A protein surface made of exposed β-strands poses a double problem for a binder. Its backbone amides and carbonyls need hydrogen-bond partners in the proper register, while the side chains between the strands need a complementary surface to replace the water they lose. The site considered here, on acetyl-CoA acetyltransferase from Paenibacillus farraposensis, presents two such strand edges, with largely nonpolar residues between them and charged ones along the rim.

The target sequence is: MLKVPYIFICEGIKVDKADFSPSNIFDRRIILKSPTFLENISLVIGLIGDKDDDQKEFTVKIRGKIFNASLPPLKYEFKGYDEITIFQGEIDKLPVSEDETIYFEVFFNNKIISQYPVKITLKEV

The starting design, an 87-residue minibinder, is: MEIEVELEPINKDGDEWKKDRVRLKDLDTGLEFSAKFKDQVFDDFEMTIDFLKPERDDDGKEVKVKRKFTITLKNNKLKVKVTKEEE

Folding the sequences together gives this model.
Amino acid sequence: MLKVPYIFICEGIKVDKADFSPSNIFDRRIILKSPTFLENISLVIGLIGDKDDDQKEFTVKIRGKIFNASLPPLKYEFKGYDEITIFQGEIDKLPVSEDETIYFEVFFNNKIISQYPVKITLKEV
Amino acid sequence: MEIEVELEPINKDGDEWKKDRVRLKDLDTGLEFSAKFKDQVFDDFEMTIDFLKPERDDDGKEVKVKRKFTITLKNNKLKVKVTKEEE
């Protein structure tokens, strides 16, 4: 059974040889106009596989008010039960609208096993 | 309807294209999704993207129109099917 120790959205990732450092993890964003784009964000998923899994694949779905996506199957490596494999998606443009929650969902064997919400709010002026 | 779909391979010779990313831009609506995936190489696949945008029907009534893109890569050939639905 694939496990997901963590999933989140952030603004950048620094990789120094031994270190993995996400910056500005967020679960909400205020936008100035609707519709608009979230730009240059990163999806980070930590994974622990299982030696007995037949296929080492997972699926990500993104669900929102004006945008849904089912991504192609994504591959992961089993590194043992005590080491996290890190998946990174760099999203340059993601359509968003006012007053919605966007869900980033992880599926394994057609079952949801984790999700991360990002709440989008239009700034009142 | 005009569609931009981009697939590019990672680290190959000649006229390189990268198989680690997806970009879809719907020129009719201006909605766009673009992402790159570290250490992924997309072989044959199918994926879906939905864009929803308000439009007016023939009677001038506002409806939400779903534009569903089914994107299939097979044997290095990309096909996009678009379906329109009203809500």

Every structure and change in binding described here is a computational prediction, and none is an experimental observation.

Strand 3 of the binder and the loop after it pair with the target backbone from Gln88 to Lys93, while strand 4 pairs with the stretch from Ile66 to Ser70. Each mutant is made from the current lead, initially the starting design, and is compared with it. All substitutions are in the binder.

With p.Phe37Ser, p.Gln40Leu and p.Leu52Ile, the binder is predicted to grip the target far worse. In the lead, Phe37 on strand 3 rests against target Leu71, Phe87 and Gly89. Loop residue Gln40 touches target Leu74 and hydrogen-bonds to the backbone of Lys75, and Leu52 on strand 4 pairs with target Ile66. The mutant cannot be placed reliably on the target. Losing the aromatic ring is a plausible cause, but the three effects cannot be separated.

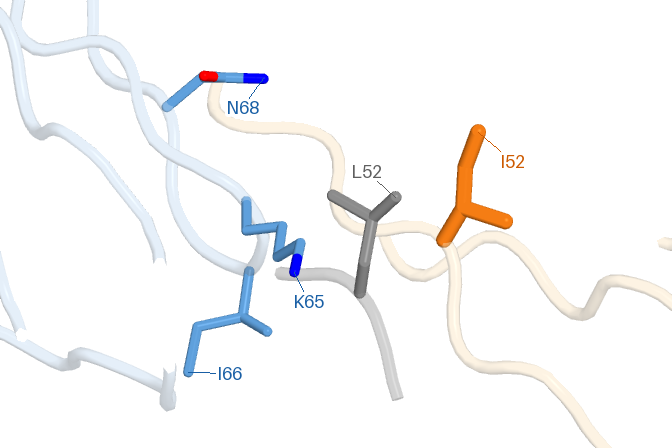
The p.Leu52Ile site, with the mutant laid onto the lead's pose, shows the old side chain in gray, the new in orange, and target Lys65, Ile66 and Asn68 in blue. Throughout, dashed lines are the polar contacts of just the one model drawn; the description keeps to bonds found in a majority of the models.

The p.Ile49Val mutant is dropped, as its computed binding is worse. Either residue at this strand 4 position touches target Phe67. Valine is one carbon smaller and probably covers the ring less fully.

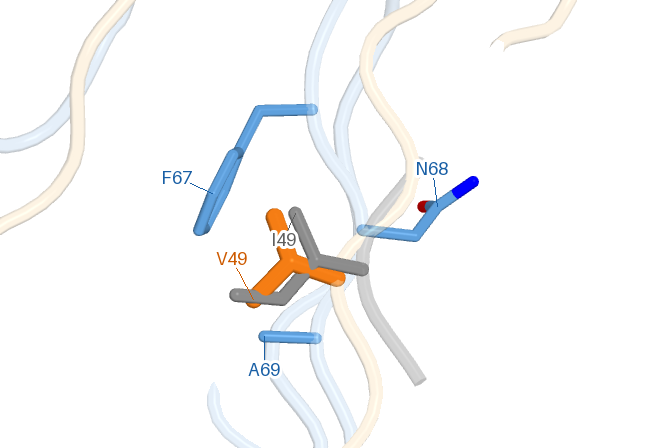
The p.Ile49Val substitution is shown beside target Phe67, Asn68 and Ala69.

The thing to know about p.Ala35Val, p.Phe37Met and p.Pro54Leu is that together they strengthen the predicted interaction. On strand 3, Val35 keeps alanine's contact with target Ile91 and also reaches Leu71. Met37 stays against target Gly89 but exchanges Leu71 and Phe87 for Leu74 and Gln88. Position 54, on strand 4, has no persistent contact before or after. Elsewhere, binder Leu31 settles onto target Phe67 and Pro95, while hydrogen bonds to the target backbone at Lys75 and Lys93 disappear. Better nonpolar packing may outweigh those losses, though no single substitution can take the credit. All three are carried forward as the current lead.

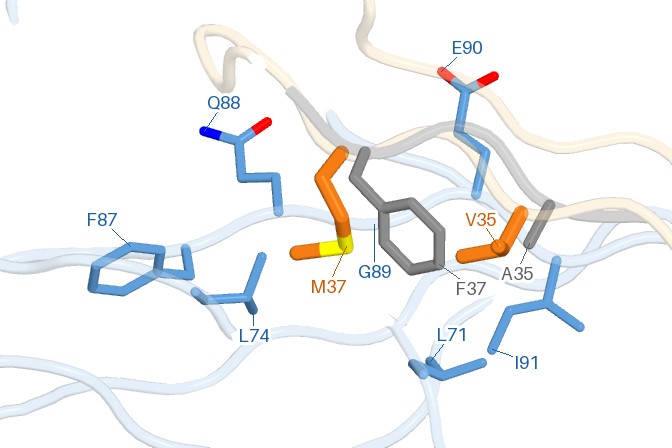
The p.Phe37Met and p.Ala35Val substitutions appear with target Leu71, Leu74 and Phe87 through Ile91.

With p.Gln40Leu, the modelled grip is far weaker. The lead's glutamine lies against target Leu74 and Phe87, and with leucine no dependable bound arrangement emerges. Such nonpolar neighbors might seem to suit leucine, so the contacts do not explain the loss.

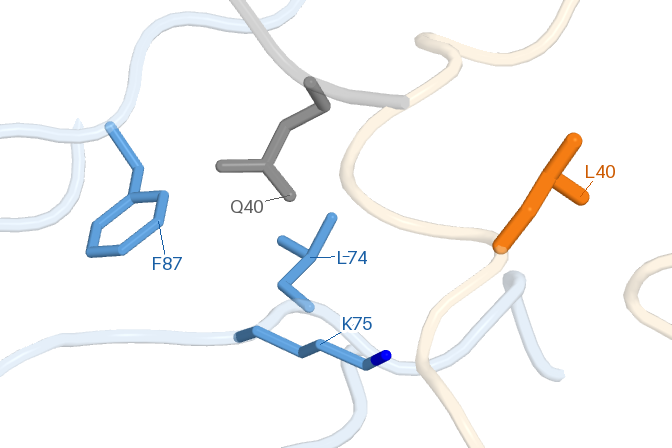
The p.Gln40Leu mutant is laid onto the lead's pose near target Leu74, Lys75 and Phe87.

The mutant combining p.Val41Lys, p.Phe45Asn and p.Thr48Glu is set aside, with far worse predicted binding and an uncertain position on the target. In the lead, loop residue Val41 has no lasting target contact, while on strand 4 Phe45 covers target Pro72 and Thr48 shares backbone hydrogen bonding with target Ser70. Aromatic rings pack well against proline, which makes the loss of Phe45 a reasonable but unproven suspect.

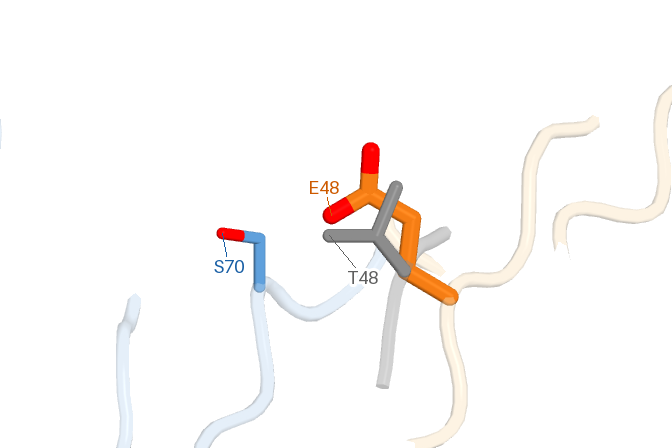
The p.Thr48Glu site is shown by target Ser70, with the mutant laid onto the lead's pose.

Taken alone, p.Val41Lys leaves the computed interaction essentially unchanged. Neither side chain engages the target, which points to the other two substitutions as the source of the preceding loss. The lead retains valine.

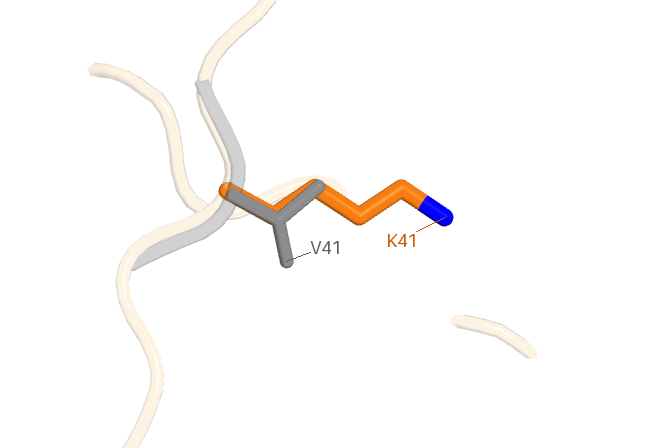
The p.Val41Lys site has no target residue close enough to draw.

With p.Phe45Glu, the binder is expected to hold the target far less well. Glutamate gives up the contact with target Pro72, and the binder shifts, taking its Leu31 off target Phe67 and Pro95 and its Met37 off target Gln88. The ring appears to anchor the wider interface in a way that a carboxylate, which prefers water, cannot.

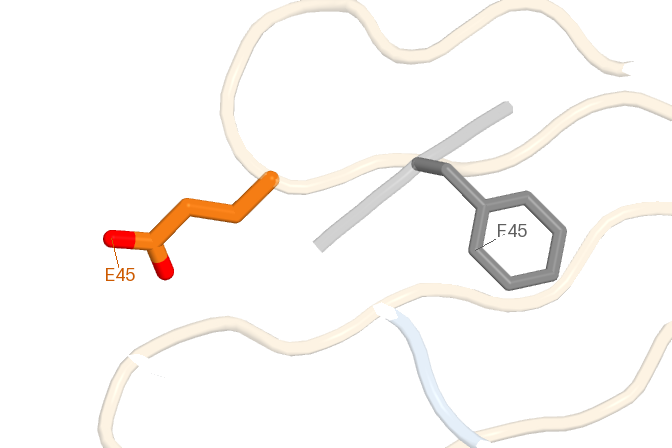
The p.Phe45Glu site is shown with the lead laid onto the mutant's pose and no target residue within drawing range.

The mutant bearing p.Glu2Lys, p.Val41Lys and p.Asp50Glu brings no predicted gain or loss and is not adopted. Loop positions 2 and 41 form no stable contacts with the target. On strand 4, Glu50 pairs with target Asn68 just as aspartate does, through backbone atoms common to both.

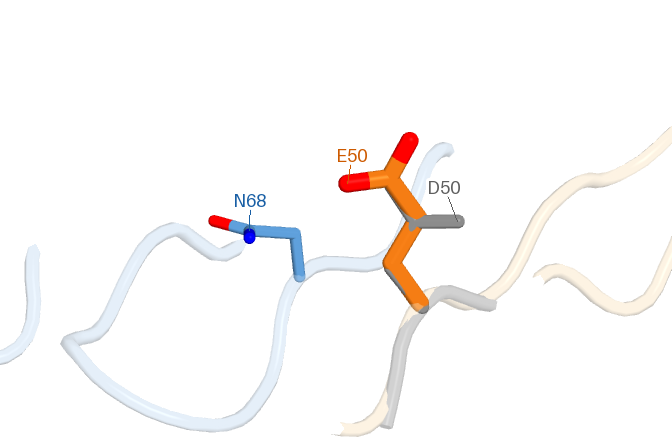
The p.Asp50Glu substitution is drawn opposite target Asn68.

The point about p.Met37Ile is that it weakens the modelled interaction. Isoleucine still touches target Leu74 but no longer Gln88 or Gly89, and binder Leu31 and Val35 also lose packing. Hydrogen bonds to the target backbone at Lys75 and Lys93 return without making up the difference. A side chain that branches next to the backbone may lack the reach this position needs.

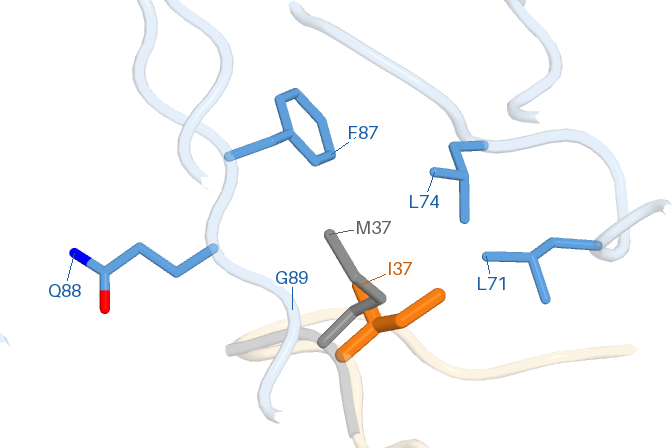
The p.Met37Ile substitution lies among target Leu71, Leu74, Phe87, Gln88 and Gly89.

With p.Met37Phe, the binder is predicted to grip better. The restored phenylalanine keeps methionine's contacts with target Leu74, Gln88 and Gly89 and adds Leu71. Glycine leaves an open space on the face of a strand, and a broad, flat ring probably fills it better than a flexible chain. This mutant becomes the current lead, retaining Val35 and Leu54.

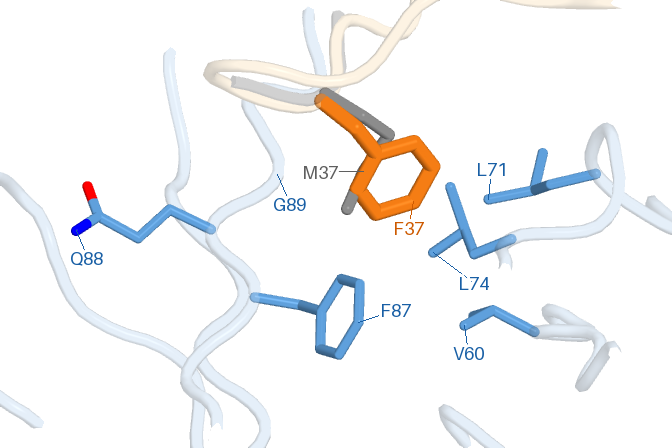
The p.Met37Phe substitution lies among target Val60, Leu71, Leu74, Phe87, Gln88 and Gly89.

The p.Ser34Ala mutant is neither better nor worse in computed binding, and the lead stands. Backbone pairing between this strand 3 position and target Asp92 persists, so the serine hydroxyl seems dispensable.

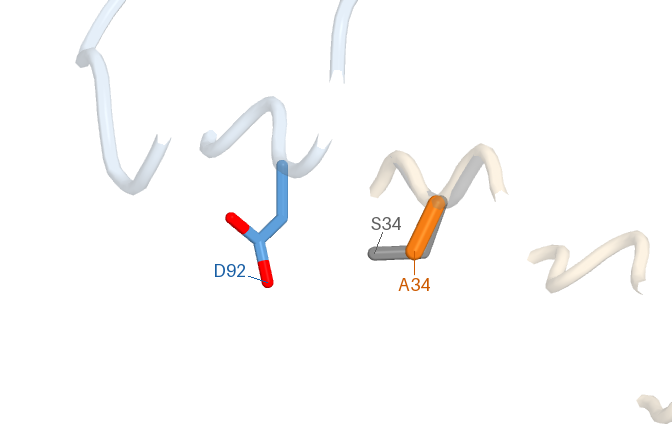
The p.Ser34Ala substitution is drawn opposite target Asp92.

The combination of p.Lys36Ala, p.Asp39Asn and p.Val41Lys leaves the predicted interaction about as it is. Position 36 on strand 3 keeps its backbone pairing with target Glu90, and the two loop positions remain unengaged. Binder Trp17 now touches that glutamate and binder Lys19 forms a salt bridge to it, with no evident net benefit. None of the three substitutions is retained.

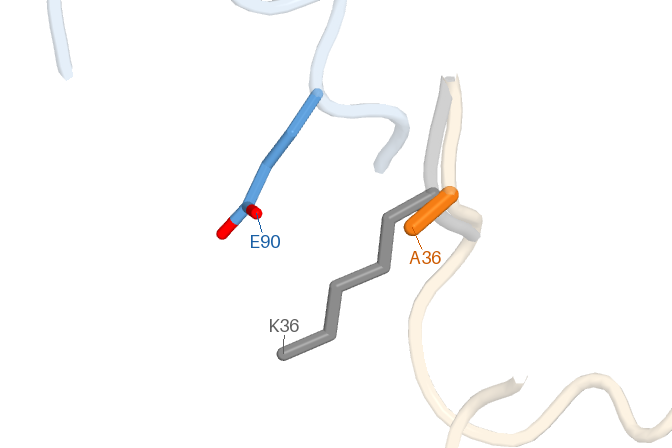
The p.Lys36Ala substitution is shown with target Glu90.

With p.Val41Lys alone, now in the lead containing Phe37, the expected grip is about the same. The position again finds no regular partner on the target, and valine stays.

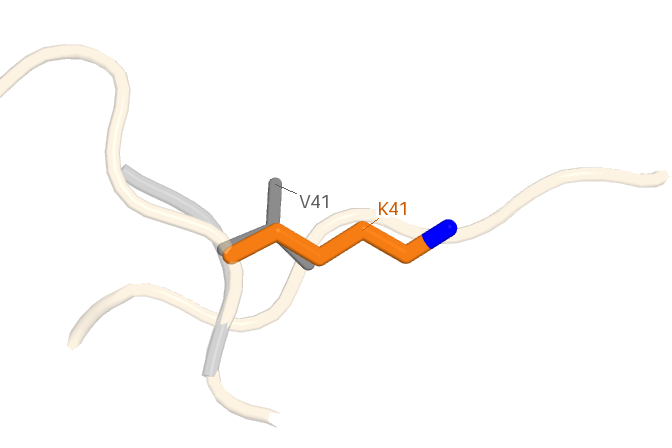
The p.Val41Lys substitution appears without target residues, none being near enough to draw.

The p.Val35Ala mutant is discarded, since it is predicted to bind far worse. In the current lead, Val35 rests on target Leu71, whereas alanine touches Ile91 instead, and binder Leu31 loses target Pro95. New polar links from binder Arg21 and Ser34 to target Asp92 do not compensate. This reversion isolates the contribution of valine, whose methyl groups probably fill space that alanine leaves empty.

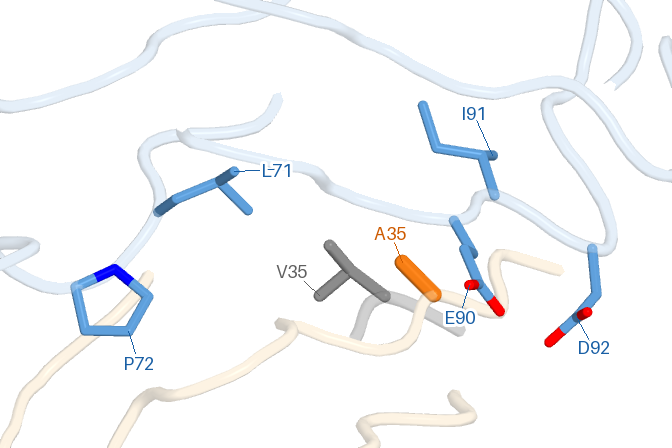
The p.Val35Ala substitution is shown with target Leu71, Pro72, Glu90, Ile91 and Asp92.

The thing to know about p.Arg21Pro is that it weakens the computed interaction. Arg21 reaches from strand 2 to form a salt bridge with target Glu90, and proline offers no replacement contact. Proline also lacks the amide hydrogen used in strand pairing, so the cost may reflect a disturbed binder sheet as well as the lost charge.

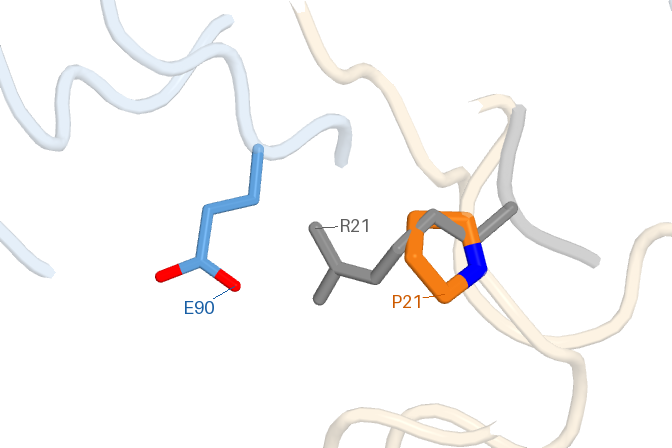
The p.Arg21Pro substitution is drawn near target Glu90.

With p.Gln40Leu, p.Val41Lys and p.Asp50Glu, the predicted hold is far weaker. Leu40 keeps target Phe87 but loses Leu74, and binder Leu31, Phe33 and Val35 each give up nonpolar packing, although Glu50 adds hydrogen bonding and packing with target Asn68. Leu40 is the likeliest cause, since it is damaging alone in the earlier lead and the other two substitutions occur in neutral mutants.

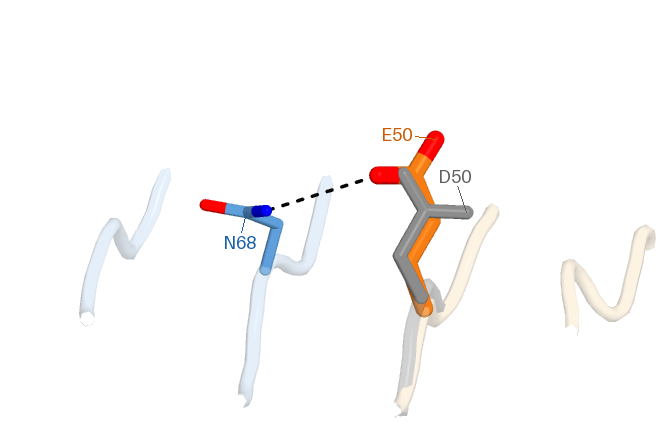
The p.Asp50Glu site of this mutant is shown beside target Asn68.

The mutant with p.Gln40Tyr, p.Ile49Met and p.Asp50Asn is dropped, its modelled binding being far worse. Tyr40 retains target Leu74 and Phe87 and adds a hydrogen bond to the backbone of Lys75. Met49 still meets target Phe67, and Asn50 still pairs with target Asn68. Packing is both gained and lost elsewhere, with binder Leu31 again leaving target Pro95. These contacts neither explain so large a decline nor single out a substitution.

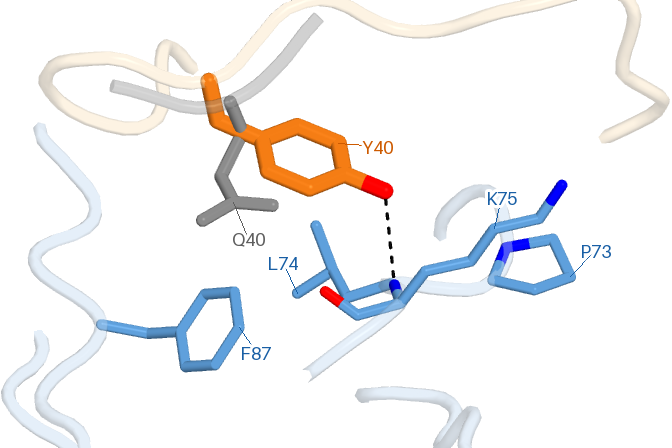
The p.Gln40Tyr substitution appears with target Pro73, Leu74, Lys75 and Phe87.

The effect of p.Val35Met is to weaken the predicted interaction greatly. Methionine keeps target Leu71 and extends to Gly89 and Ile91, but binder Phe37 and Phe33, respectively, lose those same partners. The longer chain seems to crowd out its aromatic neighbors, gaining contacts at their expense.

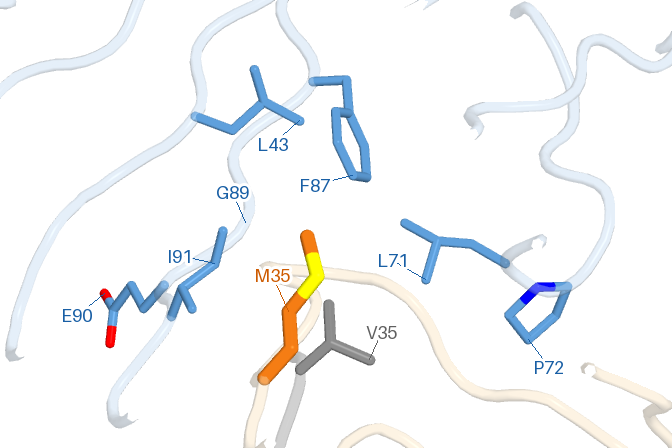
The p.Val35Met substitution is shown among target residues including Leu71, Phe87, Gly89 and Ile91.

The best design overall is the lead established by p.Met37Phe. It differs from the start only by p.Ala35Val and p.Pro54Leu, and it is predicted to bind far better, with a confidently modelled interface.

Its sequence is: MEIEVELEPINKDGDEWKKDRVRLKDLDTGLEFSVKFKDQVFDDFEMTIDFLKLERDDDGKEVKVKRKFTITLKNNKLKVKVTKEEE

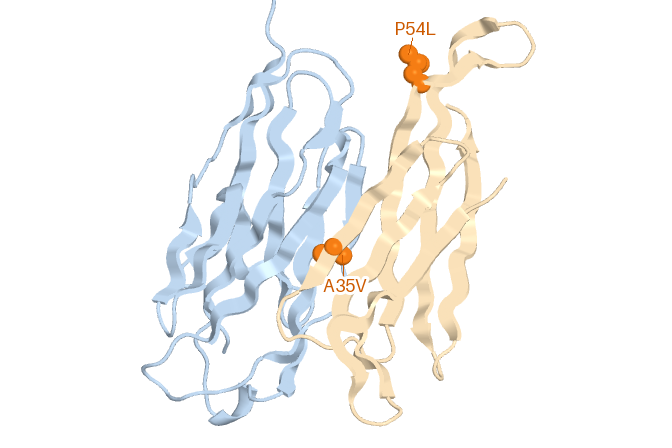
The whole complex shows the target in pale blue and the binder in pale orange, with side chains that differ from the start as orange spheres.

For this target, the predictions favor a binder that pairs with both strand edges and closely fits the nonpolar surface between them. Binder positions 34, 36 and 38 pair with target Asp92, Glu90 and Gln88, and positions 48, 50 and 52 with target Ser70, Asn68 and Ile66. These are backbone bonds, which probably explains why Ala34, Ala36 and Glu50 are tolerated in the binder. Lysine is likewise neutral at the unengaged position 41.

The packing positions are more selective. The predictions favor valine at 35 against target Leu71, with alanine apparently too small and methionine too long. They favor phenylalanine at 37 over target Gly89, ahead of methionine and then isoleucine, along with an aromatic ring at 45 on target Pro72 and isoleucine over valine at 49 on target Phe67. Binder Leu31, Phe33, Met47 and Phe51 extend this surface, although their preferences are untested, and no separate benefit is established for Leu54.

At the rim, the predictions favor glutamine at 40 and an arginine at 21 that can reach target Glu90. They argue against leucine at 40, proline at 21, polar replacements for the interface rings, and added bulk that displaces a well-seated neighbor.